# Design review of a minibinder against an NlpC/P60 domain

An arginine on a loop of the target is the landmark of this site, with aromatic, aliphatic and acidic side chains of the starting binder gathered around it. The target is an NlpC/P60 domain-containing protein from Candidatus Wolfebacteria, possibly a single domain of it, and the binder is a helical miniprotein of 87 residues. All structures and binding effects described here are computed, not measured.

Target sequence: MNRAEQTAKLIATAEKYVGFPYAYGAYRDAKLGEDPKGFDCSFFTHYVFNQAIEKSLPLSSLEQAAEAFTGQREVKQLSEAQTGDLLFFRGDRGHYNDNLFNGREILIGHVGIYIKETNEIIHAQSAKGVIREKLEDVQKRVPKAYQITFIGNYF

Starting binder: MYERYADEFVRRFREAKSLREKAGVLALLFFFARLLRSMAFAEAVIDRMIAEGDITAEEVGELFDEIDFELSEDELRRIREEARRLR

Co-folded model of the target and the binder:
């Protein structure tokens, strides 16, 4: 399956969960053979990649970013990002472990799936649940909370 | 895990009276966990609070939004300083 086919399947799968609620730590309630009742940000990306293309991402956003960093799959800026890349956002509640990033301080509090064609993100947002929205609408809020700090390619 | 510190964060959370105060306690927890370089510590404290009925998984999301959008830069700066003092 080529990247175009993988990303089409990824987005179609992600769309199935639009409207599902946000729930911190939702992976703990997951049951084999059933969709989760809700998602947090990194469980959403984990679940969608697993269901759509059988790709096993780590459960935390920090480790998802670290996997791309270690695999030399960082996308350097948004203009180079493609549909299906993951956008990682700073947030003041963000976590970092500079050992994972070779001493580089990368704060990560949130993650979502990028849709290049419409400049949108689909993500489990902490107040709204799983939503597909324009990236500029997300970024109009407090700039530090939704400042992109890392972009990763997983294909 | 540092059980003494976890007891302190749970105690502070239970004593908080408002959404904003509770968000401040969670921000403190994240900044402290950052100093420990242990995301697992913050996760364990939140998991304990959910298991003990202090907060629901959905309410954690509301507090995350409060941290992200409502706490001022000055409040966040003071909370970071407090995290250093607890260490």
């Amino acid at each position: 399956m080529n990247r175009a086919e993988q990303t089409a399947k990824l987005i179609a799968t992600a769309e199935k969960y639009v409207g599902f609620p946000y729930a911190y730590g939702a992976y703990r309630d997951a049951k084999l053979g059933e969709d989760p009742k809700g998602f947090d940000c990194s469980f959403f990306t984990h679940y969608v990649f697993n269901q759509a293309i059988e790709k096993s991402l780590p459960l935390s956003s920090l480790e998802q970013a670290a996997e791309a960093f270690t695999g030399q799959r960082e996308v350097k800026q948004l203009s180079e990002a493609q549909t299906g890349d993951l956008l990682f956002f700073r947030g003041d509640r963000g976590h970092y472990n500079d050992n994972l990033f070779n001493g580089r301080e990368i704060l990560i509090g949130h993650v979502g799936i990028y849709i290049k064609e419409t400049n949108e993100i689909i993500h489990a947002q902490s107040a709204k649940g799983v939503i597909r929205e324009k990236l500029e609408d997300v970024q109009k809020r407090v700039p530090k909370a939704y400042q992109i700090t890392f972009i990763g390619n997983y294909f | 895990m540092y059980e003494r510190y976890a007891d302190e964060f749970v105690r502070r959370f239970r004593e908080a009276k408002s959404l904003r105060e509770k968000a401040g306690v969670l921000a403190l927890l994240f900044f402290f966990a950052r100093l420990l370089r242990s995301m697992a510590f913050a996760e364990a404290v939140i998991d304990r609070m959910i298991a003990e009925g202090d907060i629901t998984a959905e309410e954690v999301g509301e507090l995350f939004d409060e941290i992200d959008f409502e706490l001022s830069e000055d409040e966040l700066r003071r909370i970071r300083e407090e995290a250093r003092r607890l260490r």

That arginine is the target's Arg93, in a loop stretch that continues through His95 and Tyr96. The binder's second helix lies against this stretch, while its fourth runs from the target's Tyr24, past Arg93, to the region of Val142. Each variant is made from the best design so far, called the parent, and compared with it. All replacements are in the binder.

1. Ile55 to Met leaves predicted binding about the same. Neither side chain at this loop position makes a lasting contact with the target, so exchanging one hydrophobic residue for another has little to act on. The parent stays.

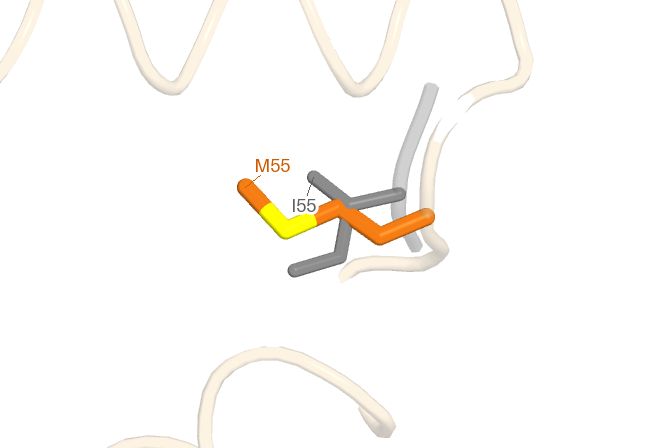
Ile55 to Met, with no target residue near enough to draw; in the close-ups the old side chain is gray, the new one orange and target residues blue. Only one of the repeated predictions is pictured each time, with dashes for its possible hydrogen bonds; a bond that most other predictions lack is treated as absent in the text.

2. Arg34 to Lys gives a far poorer predicted binder. From the second helix, the parent's arginine hydrogen-bonds to the backbone of the target's Asp92 and Gly94 and lies against Tyr96 and Leu107. The variant cannot be placed reliably on the target. Lysine keeps the charge, which suggests that the reach and broad hydrogen-bonding head of arginine matter too.

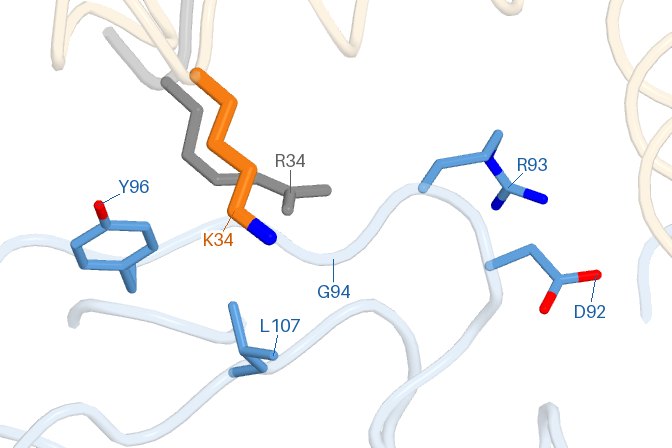
Arg34 to Lys, with the target's Asp92, Arg93, Gly94, Tyr96 and Leu107.

3. Asp47 to Phe, Phe64 to Ala and Asp68 to Ser together are predicted to diminish binding greatly. In the parent, Asp47 on the third helix pairs with the target's Arg28. On the fourth, Phe64 touches Tyr24 and Arg93, and Asp68 forms a salt bridge with Arg93. With the acids and the ring gone, no dependable complex emerges, and the loss cannot be assigned to any one replacement.

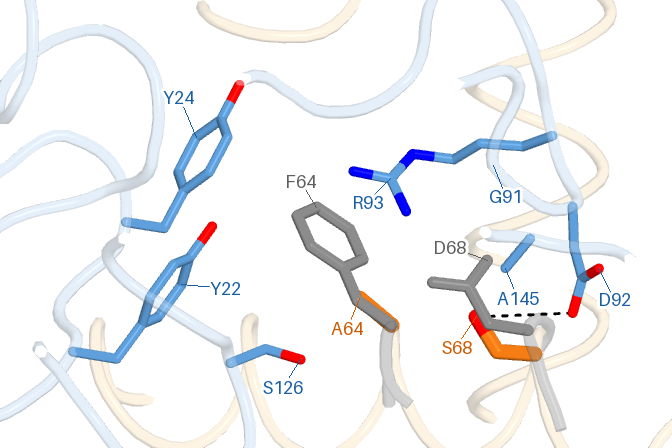
Phe64 to Ala and Asp68 to Ser, with target residues including Tyr24, Asp92, Arg93 and Ala145.

4. With Val60 to Lys, the modelled interface deteriorates sharply. The valine, on the fourth helix, rests against the target's Tyr24, whereas the variant's position on the target is uncertain. A long, charged side chain probably fits badly into a close hydrophobic contact.

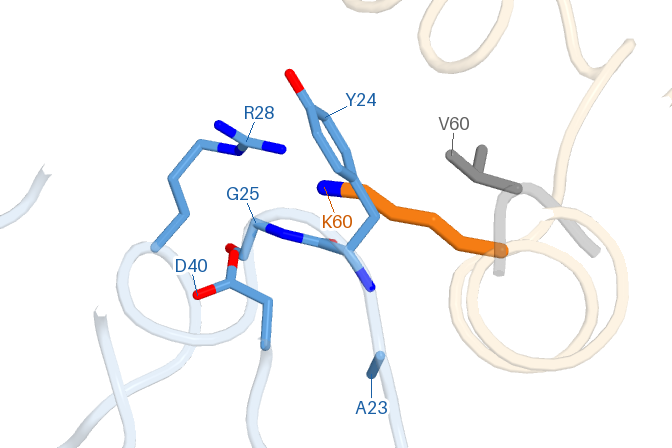
Val60 to Lys, laid onto the parent's pose, with target residues including Tyr24, Arg28 and Asp40.

5. Ala57 to Val is predicted to bind far worse. The alanine, also on the fourth helix, touches the target's Ala23 and Tyr24 and shares a main-chain hydrogen bond with Tyr24. No convincing binding mode is found with valine, whose branched side chain may prevent so close an approach.

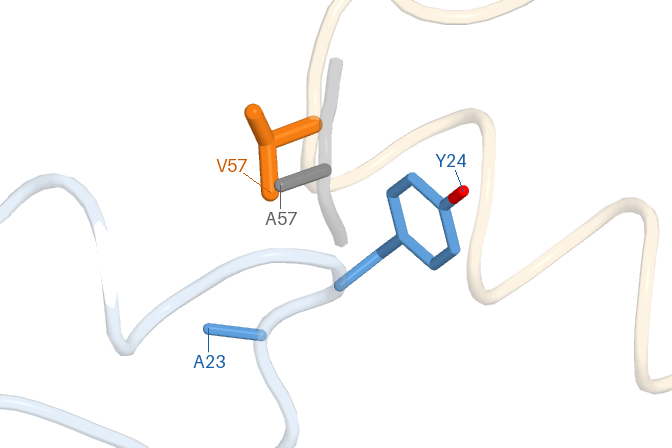
Ala57 to Val, with the target's Ala23 and Tyr24.

6. Glu58 to Gln yields a better predicted binder. Both residues only graze the target's Tyr22 and Ala23 from the fourth helix. Removing a negative charge at the rim may help, but the contacts do not explain the gain. This variant becomes the parent.

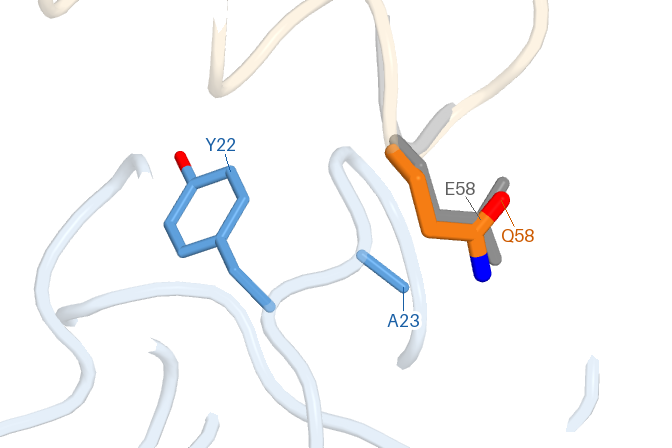
Glu58 to Gln, with the target's Tyr22 and Ala23.

7. Leu35 to Pro is predicted to boost binding. Neither residue holds a contact with the target, but the binder's nearby Arg37 now touches the target's Asn97 and hydrogen-bonds to it through its own backbone. Proline restricts the main chain, and at the end of the second helix it may set the following loop in a more suitable shape. It is carried forward.

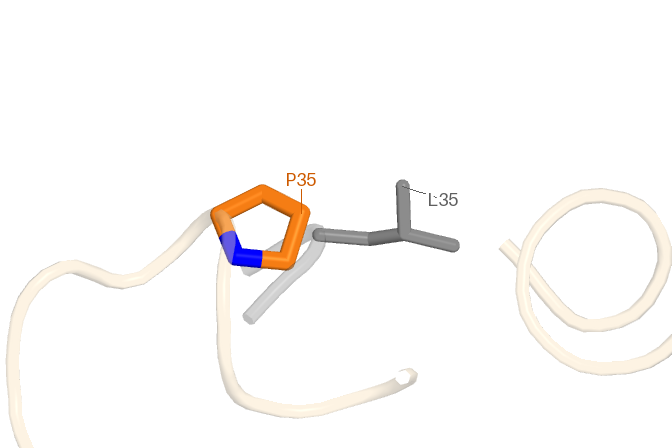
Leu35 to Pro, with no target residue near enough to draw.

8. Arg34 to Ile makes the modelled interface deteriorate greatly. Isoleucine still meets the target's Tyr96, but loses Leu107 and cannot hydrogen-bond to the backbone of Asp92 and Gly94. The binder's Arg37 also loses its bond to Asn97, and Asp68 its contact with Ala145. Taken with the lysine result, this suggests that neither charge nor hydrophobic contact alone can stand in for arginine.

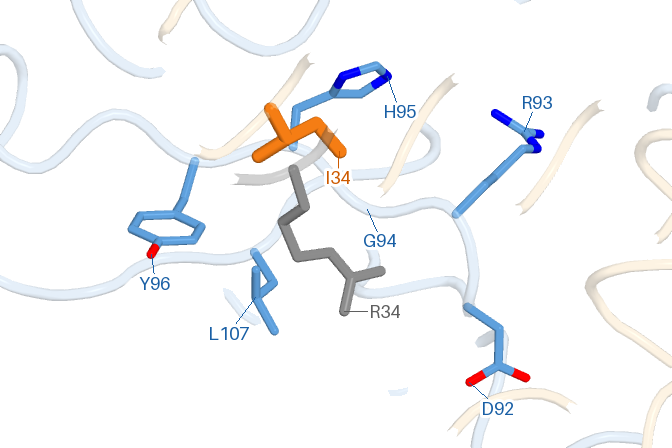
Arg34 to Ile, with the target's Asp92 through Tyr96 and Leu107.

9. Combining Arg34 to Asp, Arg37 to Lys and Phe64 to Leu produces a much poorer predicted binder. Aspartate reverses the charge at position 34. Lysine replaces a loop arginine that touches the target's Tyr96 and Asn97 and pairs with Asp98, and leucine removes the ring beside Tyr24 and Arg93. The variant has no reliable placement. Earlier results make position 34 a suspect, but the three effects are not separated.

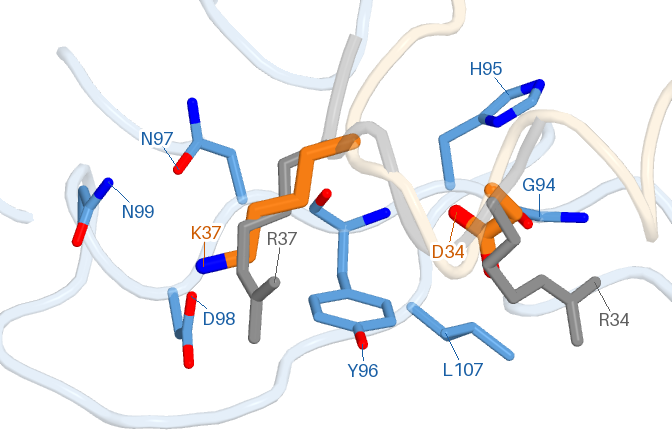
Arg34 to Asp and Arg37 to Lys, laid onto the parent's pose, with the target's Gly94 through Asn99 and Leu107.

10. Phe69 to Trp is predicted to bind worse. At the end of the fourth helix, phenylalanine contacts the target's Arg141, Val142 and Tyr146. Tryptophan keeps Arg141 and Tyr146 but trades Val142 for Val138, so its fused rings may be too broad to sit in the same place. Phenylalanine stays.

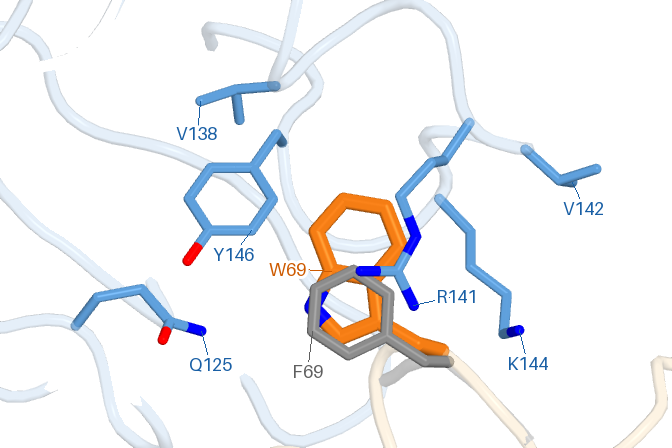
Phe69 to Trp, with target residues including Val138, Arg141, Val142 and Tyr146.

11. Gly61 to Met is expected to diminish binding severely. The glycine lies on the fourth helix, just brushing the target's Tyr22, Ser126 and Ala127, and the methionine variant finds no trustworthy fit. Sparse contact need not mean spare room: the helix probably passes too close to the target here to accept a long side chain.

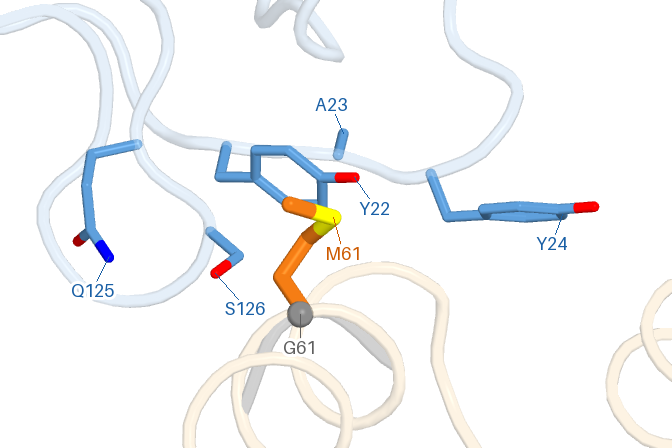
Gly61 to Met, laid onto the parent's pose, with the target's Tyr22, Ala23, Tyr24, Gln125 and Ser126.

12. For Phe64 to His, the modelled interface deteriorates substantially. Phenylalanine spans the target's Tyr24 and Arg93, while histidine keeps only Arg93. A new contact between the binder's Asp65 and the target's Ser126 does not compensate. A full-sized nonpolar ring seems to be needed, consistent with the combined variants that carry alanine or leucine here.

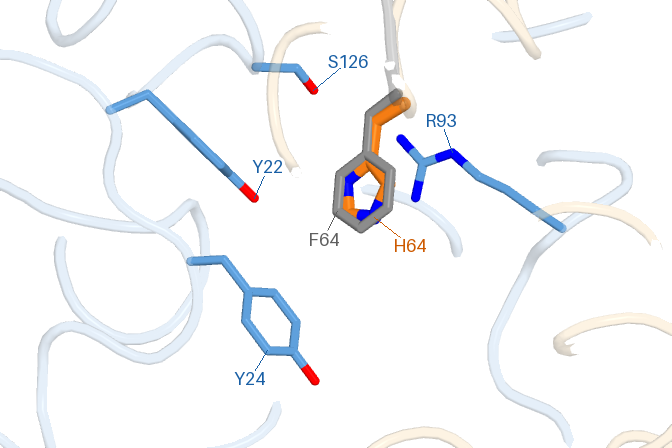
Phe64 to His, with the target's Tyr22, Tyr24, Arg93 and Ser126.

13. With Leu28 to Met, Met39 to Ser and Glu73 to Lys together, the modelled interface improves. Position 28, on the second helix, has no lasting target contact before or after. In the following loop, Met39 touches the target's His95, whereas Ser39 lies against Tyr96 and hydrogen-bonds to its backbone through both side chain and main chain. On the fifth helix, Lys73 makes no stable contact, giving up the glutamate's salt bridge with the target's Lys144 but also its unfavorable closeness to Asp92.

The neighbors rearrange as well. The backbones of the binder's Phe30 and Arg34 now bond to Tyr96, and Phe30 touches Gly94, while Arg34 releases Asp92, Gly94 and Leu107. The new bonding around Tyr96 and the relief of charge repulsion are both plausible causes, but no replacement is tested alone. All three enter the parent.

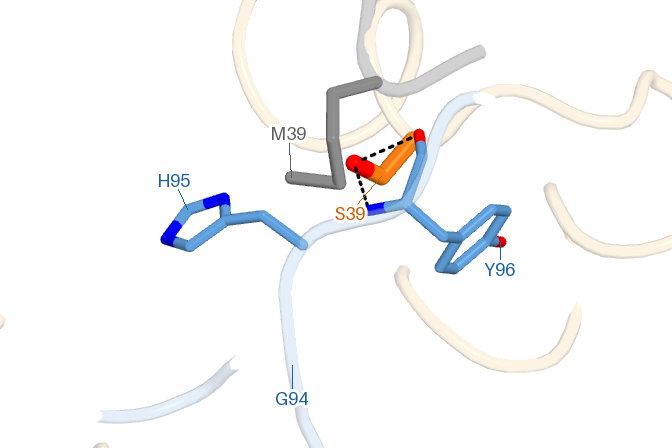
Met39 to Ser, with the old binder laid onto the new pose beside the target's Gly94, His95 and Tyr96.

14. Asp68 to Asn is a far poorer predicted binder than this parent. The salt bridge with the target's Arg93 gives way to glancing contact with Gly91, Asp92, Arg93 and Ala145. Asparagine is nearly the same shape as aspartate, so the missing charge is the likely cause.

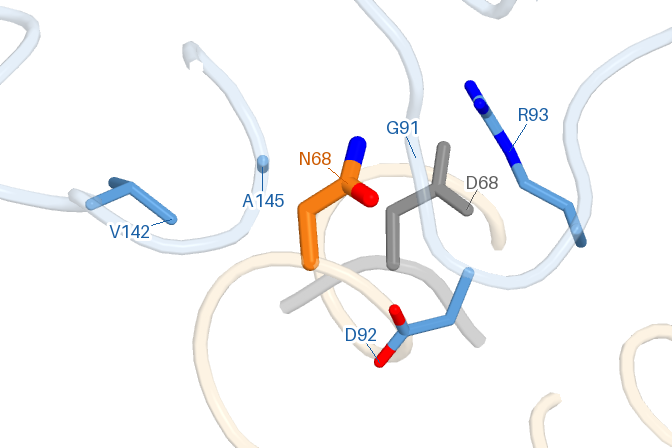
Asp68 to Asn, with the target's Gly91, Asp92, Arg93, Val142 and Ala145.

15. Asp68 to Ser, now on its own, is predicted to bind much worse. Serine finds a hydrogen bond to the target's Arg90 in place of the Arg93 salt bridge. The binder's Leu71 also loses its backbone bond to Lys144, and Arg80 its salt bridge with Asp92. Both neutral replacements point to a need for negative charge at position 68.

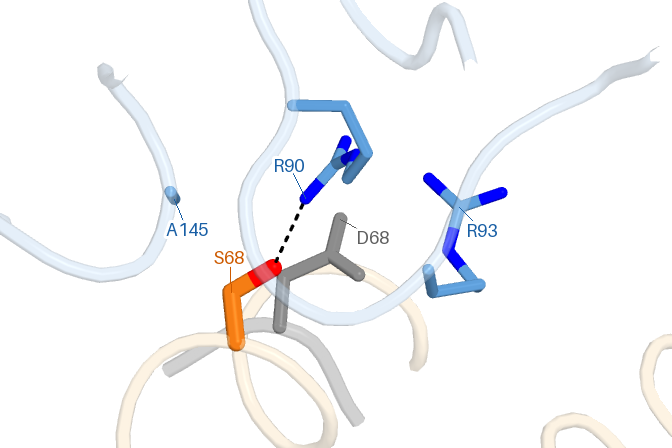
Asp68 to Ser, with the target's Arg90, Arg93 and Ala145.

16. Leu71 to Asn is predicted to diminish binding greatly. In the loop after the fourth helix, leucine's backbone hydrogen-bonds to the target's Lys144, while asparagine holds no contact. The binder's Phe69 also leaves Ala145, and Arg80 leaves Asp92. Asparagine has the same backbone groups, so the effect is presumably indirect, with the leucine side chain helping to keep this loop in shape.

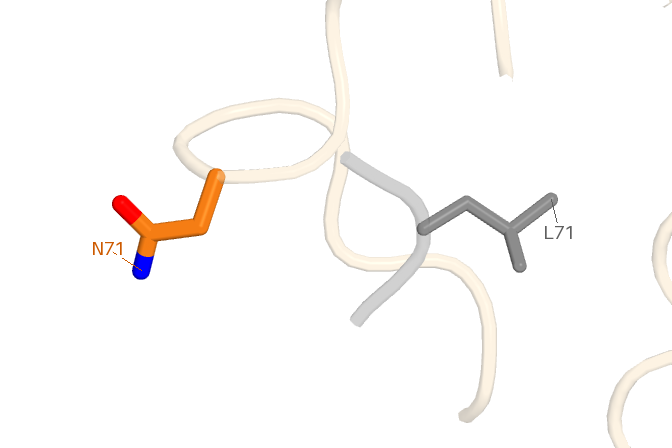
Leu71 to Asn, with the old binder laid onto the new pose and no target residue near enough to draw.

17. Phe69 to Tyr leaves the modelled interface about as good as before. In this parent, phenylalanine touches the target's Val142 and Ala145. Tyrosine keeps Val142, drops Ala145 and hydrogen-bonds to Gln125 and Ser126, while the binder's Arg37 gains a salt bridge with Glu105. The new polar contacts may only repay the cost of burying a hydroxyl and losing some packing. The parent stays.

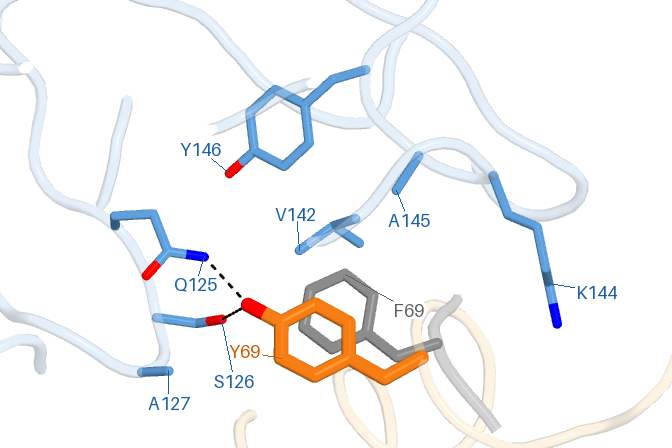
Phe69 to Tyr, with target residues including Gln125, Ser126, Val142 and Ala145.

18. Glu43 to Asp makes no clear difference to predicted binding. From the third helix, either acid hydrogen-bonds to the target's His95, although only glutamate also lies against it. The hydrogen bond appears to matter more than the side chain's length. Glutamate is retained.

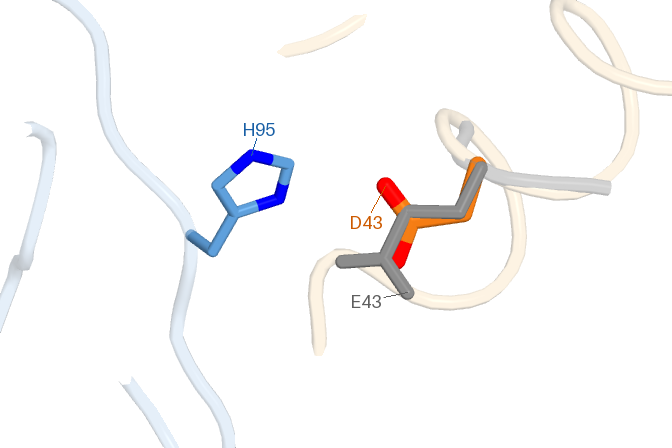
Glu43 to Asp, with the target's His95.

The best design overall is variant 13, which carries Leu28 to Met, Leu35 to Pro, Met39 to Ser, Glu58 to Gln and Glu73 to Lys. It is predicted to bind far better than the starting binder, and its interface is modelled with confidence.

Final binder: MYERYADEFVRRFREAKSLREKAGVLAMLFFFARPLRSSAFAEAVIDRMIAEGDITAQEVGELFDEIDFELSKDELRRIREEARRLR

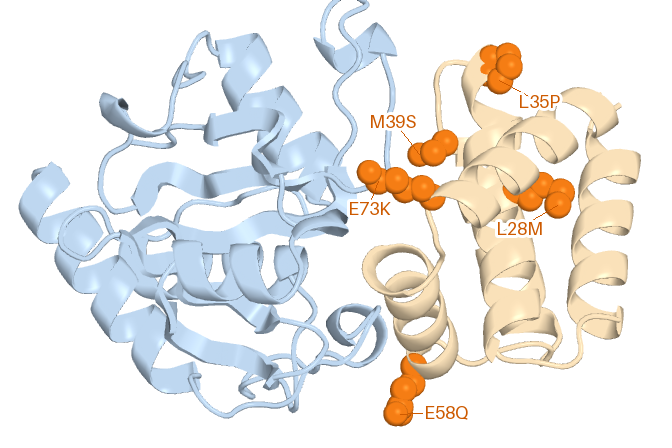
The whole final complex, with the target pale blue, the binder pale orange and the side chains that differ from the start as orange spheres.

Against this target, the predictions favor a fourth helix fitted closely to Tyr24 and Arg93. It needs the nonpolar ring of Phe64 to span them and the charge of Asp68 to pair with Arg93. Ala57, Val60 and Gly61 are best kept compact and uncharged. Position 69 suits phenylalanine or tyrosine beside the target's Val142, and Leu71 appears to support the loop that bonds to Lys144.

Along the target's stretch from His95 to Asp98, the predictions favor arginine at binder position 34, which in the final model pairs with the target's Asp98 and Glu105. They also favor Pro35 and, as part of a combined change, Ser39 bonded to the backbone of the target's Tyr96. Either acid serves at position 43, and neutral glutamine is preferred to glutamate at 58. The salt bridges from the binder's Asp47 to Arg28 and from its Arg80 to Asp92 are present at both start and finish, though neither is tested alone.

The predictions argue against added bulk where the fourth helix runs close to the target, a neutral residue at 68, a smaller or more polar one at 64, tryptophan at 69 and asparagine at 71. Even conservative replacements, such as lysine for Arg34, can carry a large predicted cost.